# Side-chain replacements in a nanobody against a colicin D domain

The target was a colicin D domain-containing protein from Mycobacteriales, possibly a single domain of it.

Target sequence: MIDEVPLQTDLRQIEEKYSQHAEDFGVTDPRGRAGFGNFDRALKQFVDDPATMHIQGTFRGQPAILNYNPDSGLCVIQKPDGTFISGWKLSPEQTHNVLTRGSL

Starting nanobody, numbered sequentially along the chain: QVQLQESGGGLVQAGGSLRLSCTTSGLTLSGVLVSWFRQAPGEEREFVGAIFRNAPRTDYADSVKGRFTISRDNAKNTFYLQMNSLKTEDTAVYYCAAREFGRYVTFDEYTYWGQGTQVTVSS

Folding the sequences together gives this model.
């Protein structure tokens, strides 16, 4: 049984992941304050989506929550304390591993 | 009260086909993952494949890719496992299992299981 774990973001991690992953979540703004805010909001809306599956598993061998949405194929990864790690659209192999092993 | 019932098992020759059904009742959430598992005597339960009730994604074990197809008929609350090009190693009891997901669920735990249906593939 797992209690709700809100996604907690900080600006440094948002900035670090923006160029690589923001577009996956529908954020196409130029890199900057507005874009970072939109990316933060999109990630939190993604995790709050009722269709998003919240899987207690592992990321690179460490405990993590894998927030996977089967409609989009996207996954947002957070630490057990809620801290945002990263997010992207999963490959078929990554999807298999999440569903069968709870790992990325 | 959620219930799952498998049907359609039986004896079939290698190379043949068989279609299993999993009829469900009492599933109230829109977010549902239905999976098929199989278990031969003395072996561990093996994942076969999965389908989401309301999303276009399926997933399969490597050993059945290209031979097995999972589908659904939501009007009948039924999920199907179409098994083609059957091999003797496909012989097992086949189970359907379901998990409802919301915002936060324990991984690896399927809450609801059927009783199983025997599939026997003879050479």
């Amino acid at each position: 049984m797992i209690d709700e774990v809100p996604l907690q973001t900080d600006l440094r991690q948002i900035e670090e992941k923006y160029s690589q992953h923001a577009e996956d979540f529908g954020v196409t703004d130029p890199r900057g304050r507005a874009g970072f805010g939109n990316f933060d909001r999109a990630l939190k809306q993604f995790v709050d989506d009722p269709a998003t599956m919240h899987i207690q598993g592992t990321f690179r061998g460490q405990p993590a929550i894998l927030n996977y949405n089967p409609d989009s194929g996207l996954c947002v990864i957070q630490k057990p304390d809620g801290t945002f790690i990263s997010g992207w659209k999963l490959s078929p192999e990554q999807t298999h591993n999440v569903l069968t092993r709870g790992s990325l | 009260q959620v219930q799952l019932q498998e049907s359609g098992g039986g004896l079939v020759q290698a190379g043949g086909s068989l279609r299993l059904s999993c009829t469900t009742s009492g599933l109230t959430l829109s977010g549902v993952l239905v999976s098929w598992f199989r278990q031969a005597p003395g072996e561990e339960r093996e994942f076969v494949g999965a389908i989401f009730r309301n999303a276009p994604r399926t997933d399969y074990a490597d050993s059945v890719k290209g031979r097995f197809t999972i589908s659904r008929d939501n009007a009948k609350n039924t999920f199907y496992l179409q098994m083609n090009s059957l091999k003797t190693e496909d012989t097992a009891v086949y189970y359907c299992a379901a998990r409802e997901f919301g915002r936060y669920v324990t991984f690896d735990e399927y809450t609801y299981w059927g009783q199983g249906t025997q599939v026997t593939v003879s050479s």

Every structure and binding outcome here is a prediction from a modeled interface, not a measurement.

## 1. V105T

We begin in CDR3 with V105T, which was predicted to impair binding severely. The binder's Val105 had shared a backbone hydrogen bond with target His54, and the variant had no reliable pose. Threonine keeps that backbone and nearly the same shape, so the contact alone did not explain the loss.

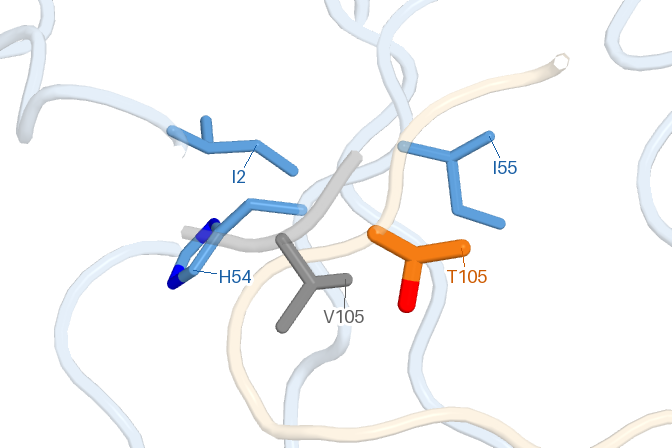
V105T near target Ile2, His54 and Ile55, with the old side chain gray, the new one orange and target residues blue. Dashes in these pictures mark polar contacts in a single prediction; the description keeps to bonds found in a majority of the models.

## 2. F107N

For F107N, also in CDR3, the predicted effect was strongly negative. The phenylalanine had rested against target Ile55 and the stretch from Leu99 to Gly102. With asparagine, the binder could not be placed confidently. A small polar amide probably could not stand in for that broad nonpolar ring.

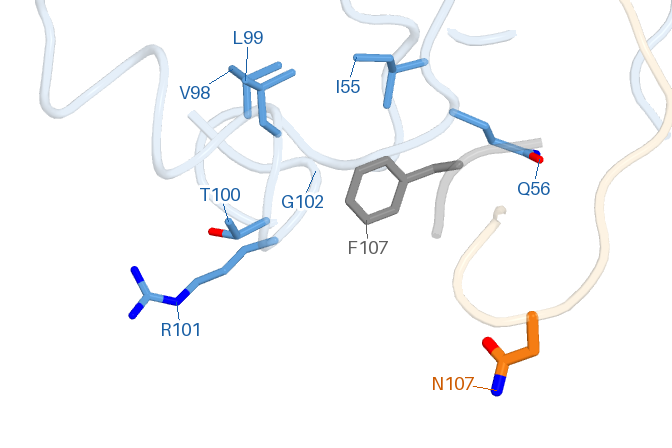
F107N, overlaid on the earlier pose, near target Ile55 and Leu99 to Gly102.

## 3. N54S and T106R

Together, N54S in CDR2 and T106R in CDR3 were predicted to boost binding greatly. Asn54 had lacked a steady partner, while Ser54 brushed target Asp71. Thr106 had grazed target Ile2, while Arg106 grazed Ile55 and Gln56.

Now look further afield. The binder's Leu33 gained contact with target Met53, Phe101 reached Pro70, and Tyr104 gained a backbone hydrogen bond to Gln56. Binder Arg57 was no longer near the like charge of target Lys89, though Arg103 and Phe107 lost packing against His54 and Ile55, respectively. The benefit may have come from this resettling, and neither replacement could be credited alone. This variant became the running best.

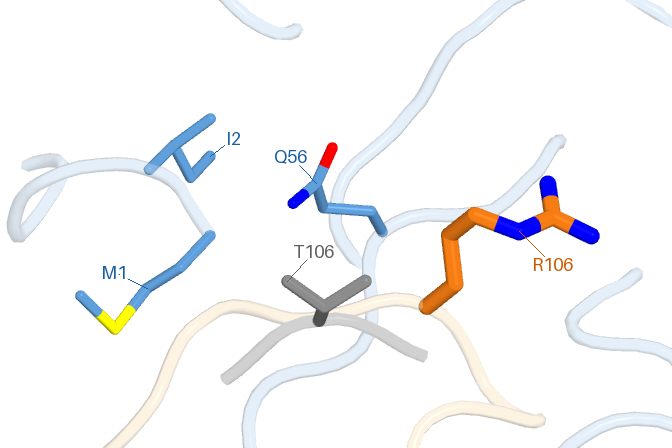
T106R near target Met1, Ile2 and Gln56.

## 4. Y104I

The CDR3 replacement Y104I was predicted to improve binding. Tyrosine had lain against target Ile2, Glu4, Val5, His54 and Ile65, with a hydrogen bond to His54 and a backbone one to Gln56. Isoleucine gave up those bonds, kept Val5, His54 and Ile65, and traded Ile2 and Glu4 for Asp3 and Gln56. A compact nonpolar fit apparently mattered more here than hydrogen bonding. Ile104 joined Ser54 and Arg106 in the running best.

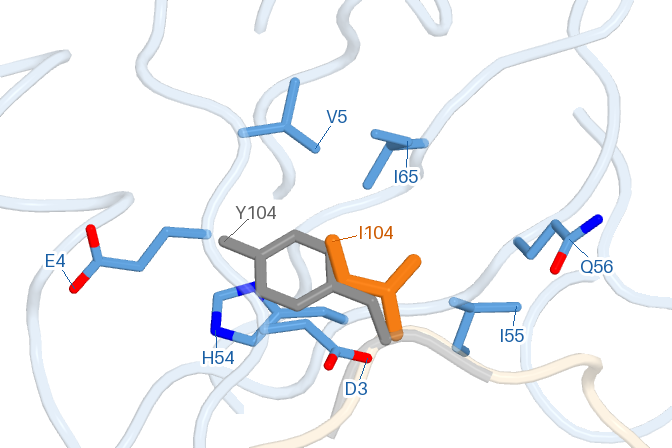
Y104I near target Asp3, Val5, His54, Gln56 and Ile65.

## 5. R57V and V105T

Combining R57V in CDR2 with V105T was predicted to diminish binding sharply. Arg57 had hydrogen-bonded to the backbone of target Pro70, which a valine side chain cannot do, and Val105 had by now paired its backbone with target Gln56. No dependable pose emerged. Since V105T had already been damaging, we could not blame Val57.

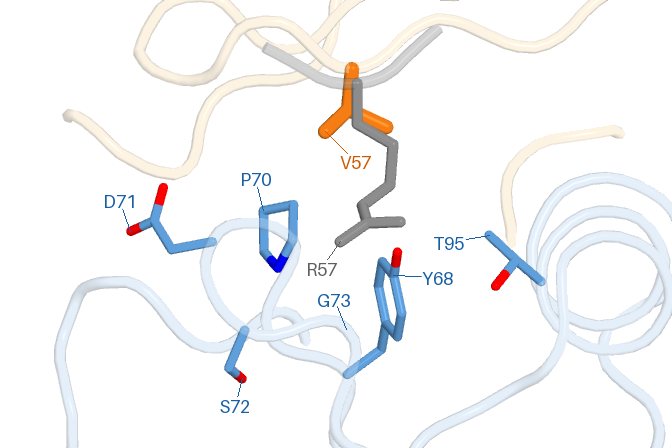
R57V, overlaid on the earlier pose, near target Pro70 to Gly73.

## 6. F101L and F107Y

Two CDR3 replacements, F101L and F107Y, had a large negative predicted effect. Leu101 kept target Ala51 and Met53 but lost the phenylalanine's contacts with Thr52 and Pro70. Tyr107 kept target Thr100 to Gly102 and added Leu99. Elsewhere, binder Ala55 left target Pro70 and Asp71, and binder Arg99 lost its hydrogen bond to the His54 backbone. The smaller leucine, the added hydroxyl or both may have unsettled the fit.

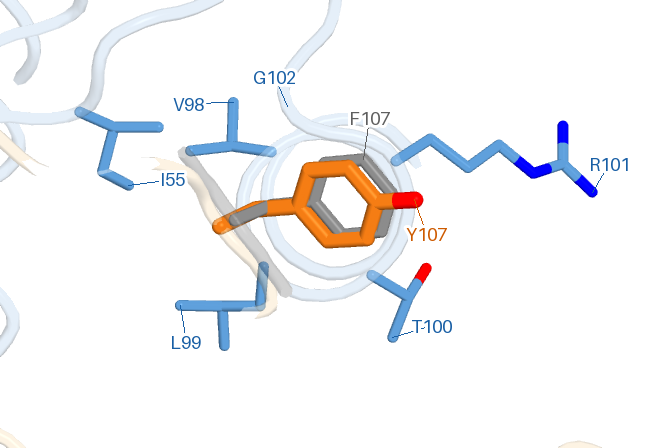
F107Y near target Leu99 to Gly102.

## 7. D59Q and R106H

Pairing D59Q in CDR2 with R106H in CDR3 was predicted to impair binding heavily. Asp59 had both touched and hydrogen-bonded to target His96, whereas Arg106 had only skimmed Ile55 and Gln56. The variant's pose was uncertain. Losing the carboxylate beside the histidine was a plausible cause, but the replacements could not be separated.

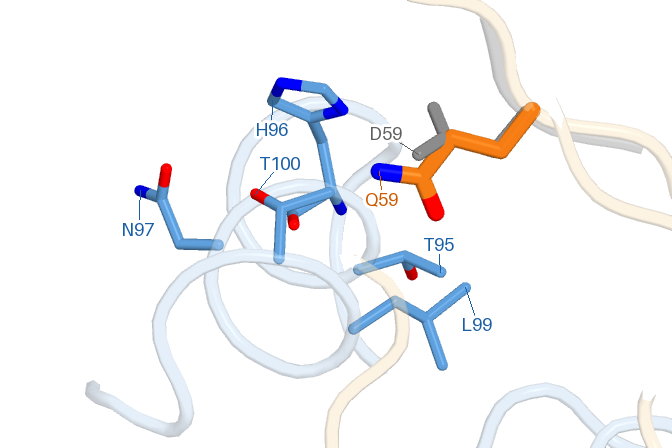
D59Q, overlaid on the earlier pose, near target His96 and Thr100.

## 8. V105T

Made alone on the running best, V105T was again predicted to diminish binding greatly. No trustworthy pose remained to show valine's backbone bond with target Gln56. Perhaps swapping a methyl for a hydroxyl disturbed the loop that presented this bond.

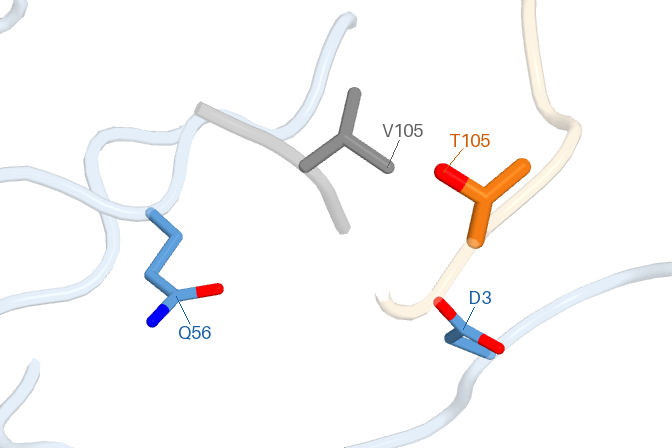
V105T, overlaid on the earlier pose, near target Asp3 and Gln56.

## 9. D59E

The predicted effect of D59E was strongly negative. Aspartate had hydrogen-bonded to target His96, and glutamate yielded no convincing pose. Notice that the charge stayed the same. Glutamate and the earlier glutamine are both longer than aspartate, which suggested that reach mattered here.

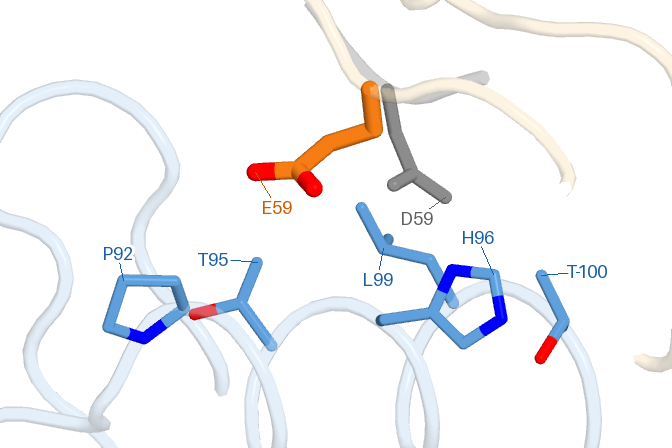
D59E near target Thr95, His96 and Thr100.

## 10. F107M

F107M was predicted to impair binding substantially. Phenylalanine had covered target Thr100 to Gly102, whereas methionine kept only Gly102 and reached Met53, Ile55 and Leu99. The binder's framework residue Phe47 gained target His96, but Ala55 lost Asp71, Phe101 lost Thr52, and Arg99 lost its bond to His54. A flexible nonpolar chain seemed unable to seat the binder as the flat ring had.

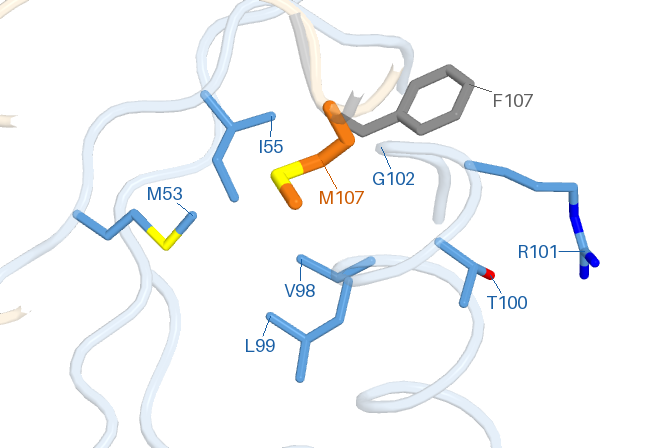
F107M near target Met53, Ile55 and Leu99 to Gly102.

## 11. R57T and V105T

With R57T and V105T together, the predicted effect was severely negative. The binder had used these positions to hydrogen-bond to the backbones of target Pro70 and Gln56, and the variant had no clear pose. V105T alone had caused a large loss on this background, so the value of Arg57 stayed unresolved.

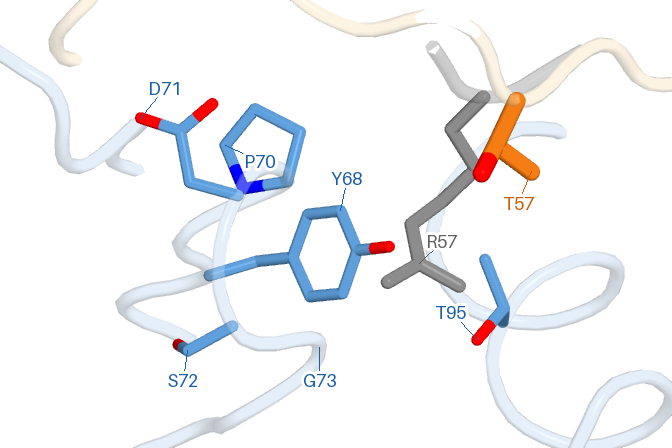
R57T, overlaid on the earlier pose, near target Pro70 to Gly73.

## 12. F107V

F107V was predicted to diminish binding steeply. Where the ring had lain along target Thr100 to Gly102, valine offered much less surface, and no reliable pose was found. As with methionine, being nonpolar was apparently not enough.

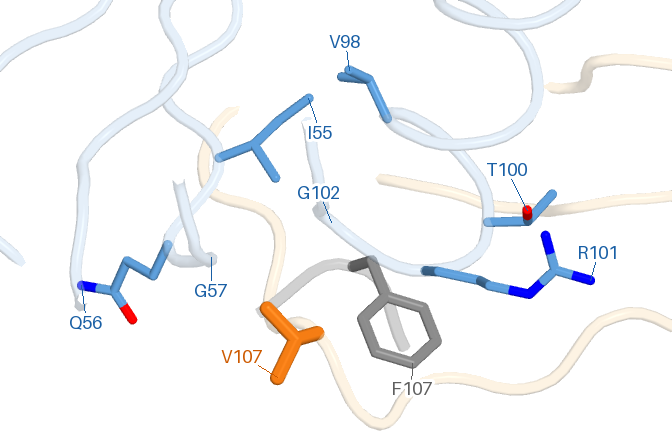
F107V near target Ile55 and Thr100 to Gly102.

## 13. L33V

In CDR1, L33V had a large negative predicted effect. Leucine had nestled against target Met53, and the variant could not be positioned with confidence. The shorter valine may have fallen short of that partner.

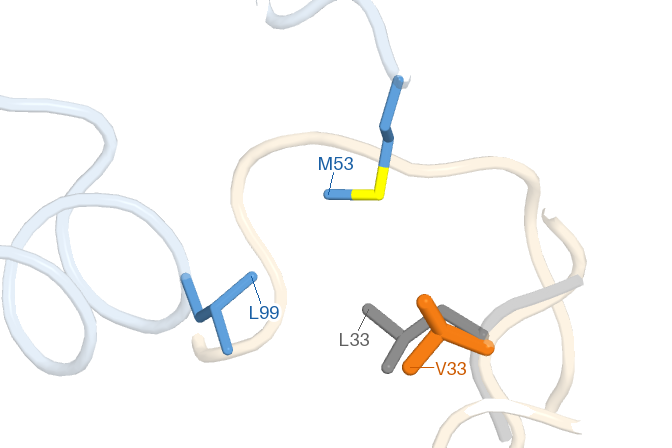
L33V, overlaid on the earlier pose, near target Met53 and Leu99.

## 14. R99T

R99T, in CDR3, was predicted to impair binding greatly. Arginine had done two jobs, leaning on target Met53 and hydrogen-bonding to the backbone of His54. Threonine, which left the pose unresolved, was probably too short for either.

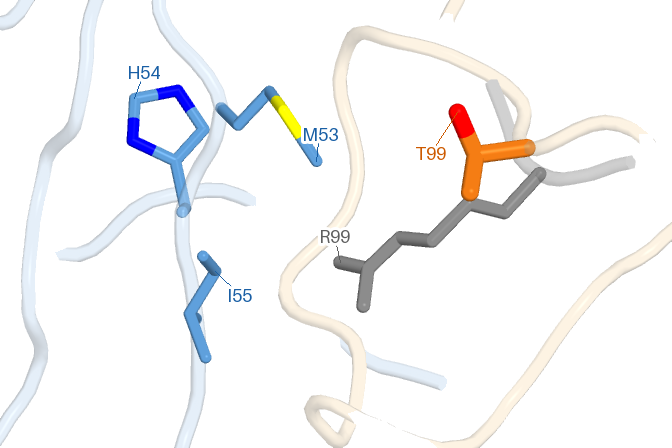
R99T near target Met53, His54 and Ile55.

## 15. R103K

For R103K, also in CDR3, the predicted effect was roughly neutral. Arginine had only brushed target Asp3 and His54, and lysine brushed just His54. With the charge preserved and so little contact, there was probably little to lose. The running best kept Arg103.

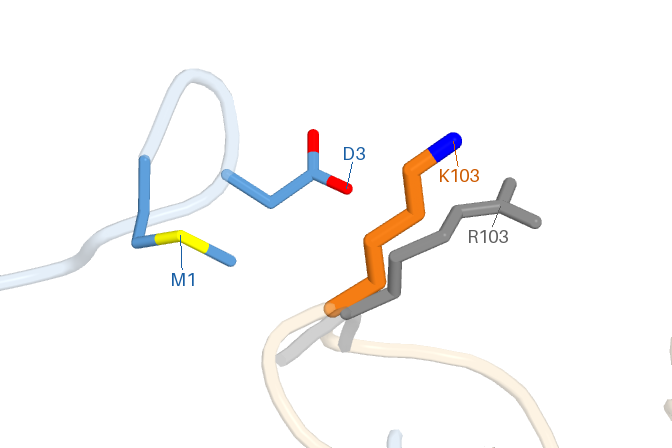
R103K near target Met1 and Asp3.

## 16. F52Y

The CDR2 replacement F52Y was predicted to diminish binding markedly. Phenylalanine had sat among target Met53, Tyr68, Pro70 and Leu99. Tyrosine retained only Pro70 and Leu99, and binder Ala55 lost target Asp71. This largely nonpolar patch seemed to have no good place for a hydroxyl.

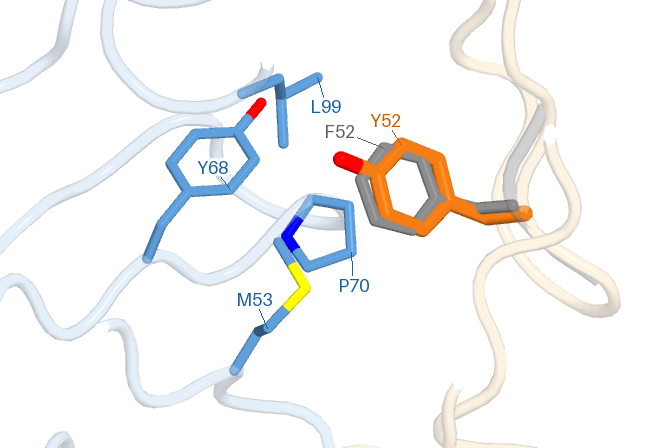
F52Y near target Met53, Tyr68, Pro70 and Leu99.

## 17. L33F

The predicted effect of L33F was strongly negative. Leucine had touched target Met53, while phenylalanine gave no credible pose. With both a smaller and a larger side chain faring poorly, this site appeared to demand a close match in shape.

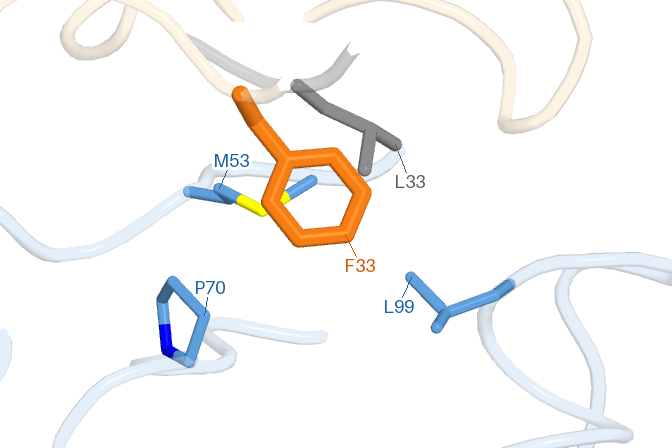
L33F near target Met53, Pro70 and Leu99.

## What this target wants from a binder

The best design overall was variant 4, carrying N54S, Y104I and T106R. It had a confidently modeled interface and was predicted to bind far better than the starting nanobody.

Final sequence: QVQLQESGGGLVQAGGSLRLSCTTSGLTLSGVLVSWFRQAPGEEREFVGAIFRSAPRTDYADSVKGRFTISRDNAKNTFYLQMNSLKTEDTAVYYCAAREFGRIVRFDEYTYWGQGTQVTVSS

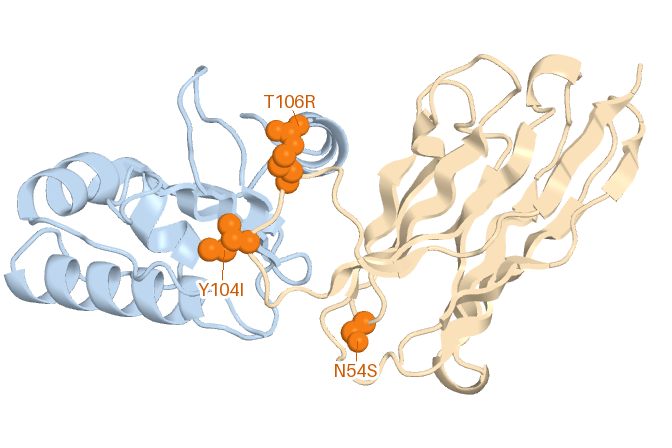
The final complex, with the target pale blue, the binder pale orange and side chains that differ from the start as orange spheres.

So what did the predictions favor? First came closely fitted nonpolar side chains: binder Leu33 against target Met53, Phe52 among Met53, Tyr68, Pro70 and Leu99, and Phe107 along Thr100 to Gly102. Compact Ile104 suited the patch around target Val5, His54 and Ile65. Binder Phe101 spanned target Ala51 to Met53 and Pro70, though it was never replaced alone.

Second came polar groups with suitable reach: short Asp59 for target His96 and long Arg99 for the His54 backbone. Val105 was preferred to threonine where the binder's backbone met target Gln56. Ser54 and Arg106 were favored as a pair, position 103 accepted lysine, and the need for Arg57 remained open.

The predictions argued against adding a hydroxyl at binder positions 52 or 105, resizing Leu33, lengthening Asp59, shortening Arg99 or giving up the ring at 107. Against this target, even conservative replacements could carry a large predicted cost.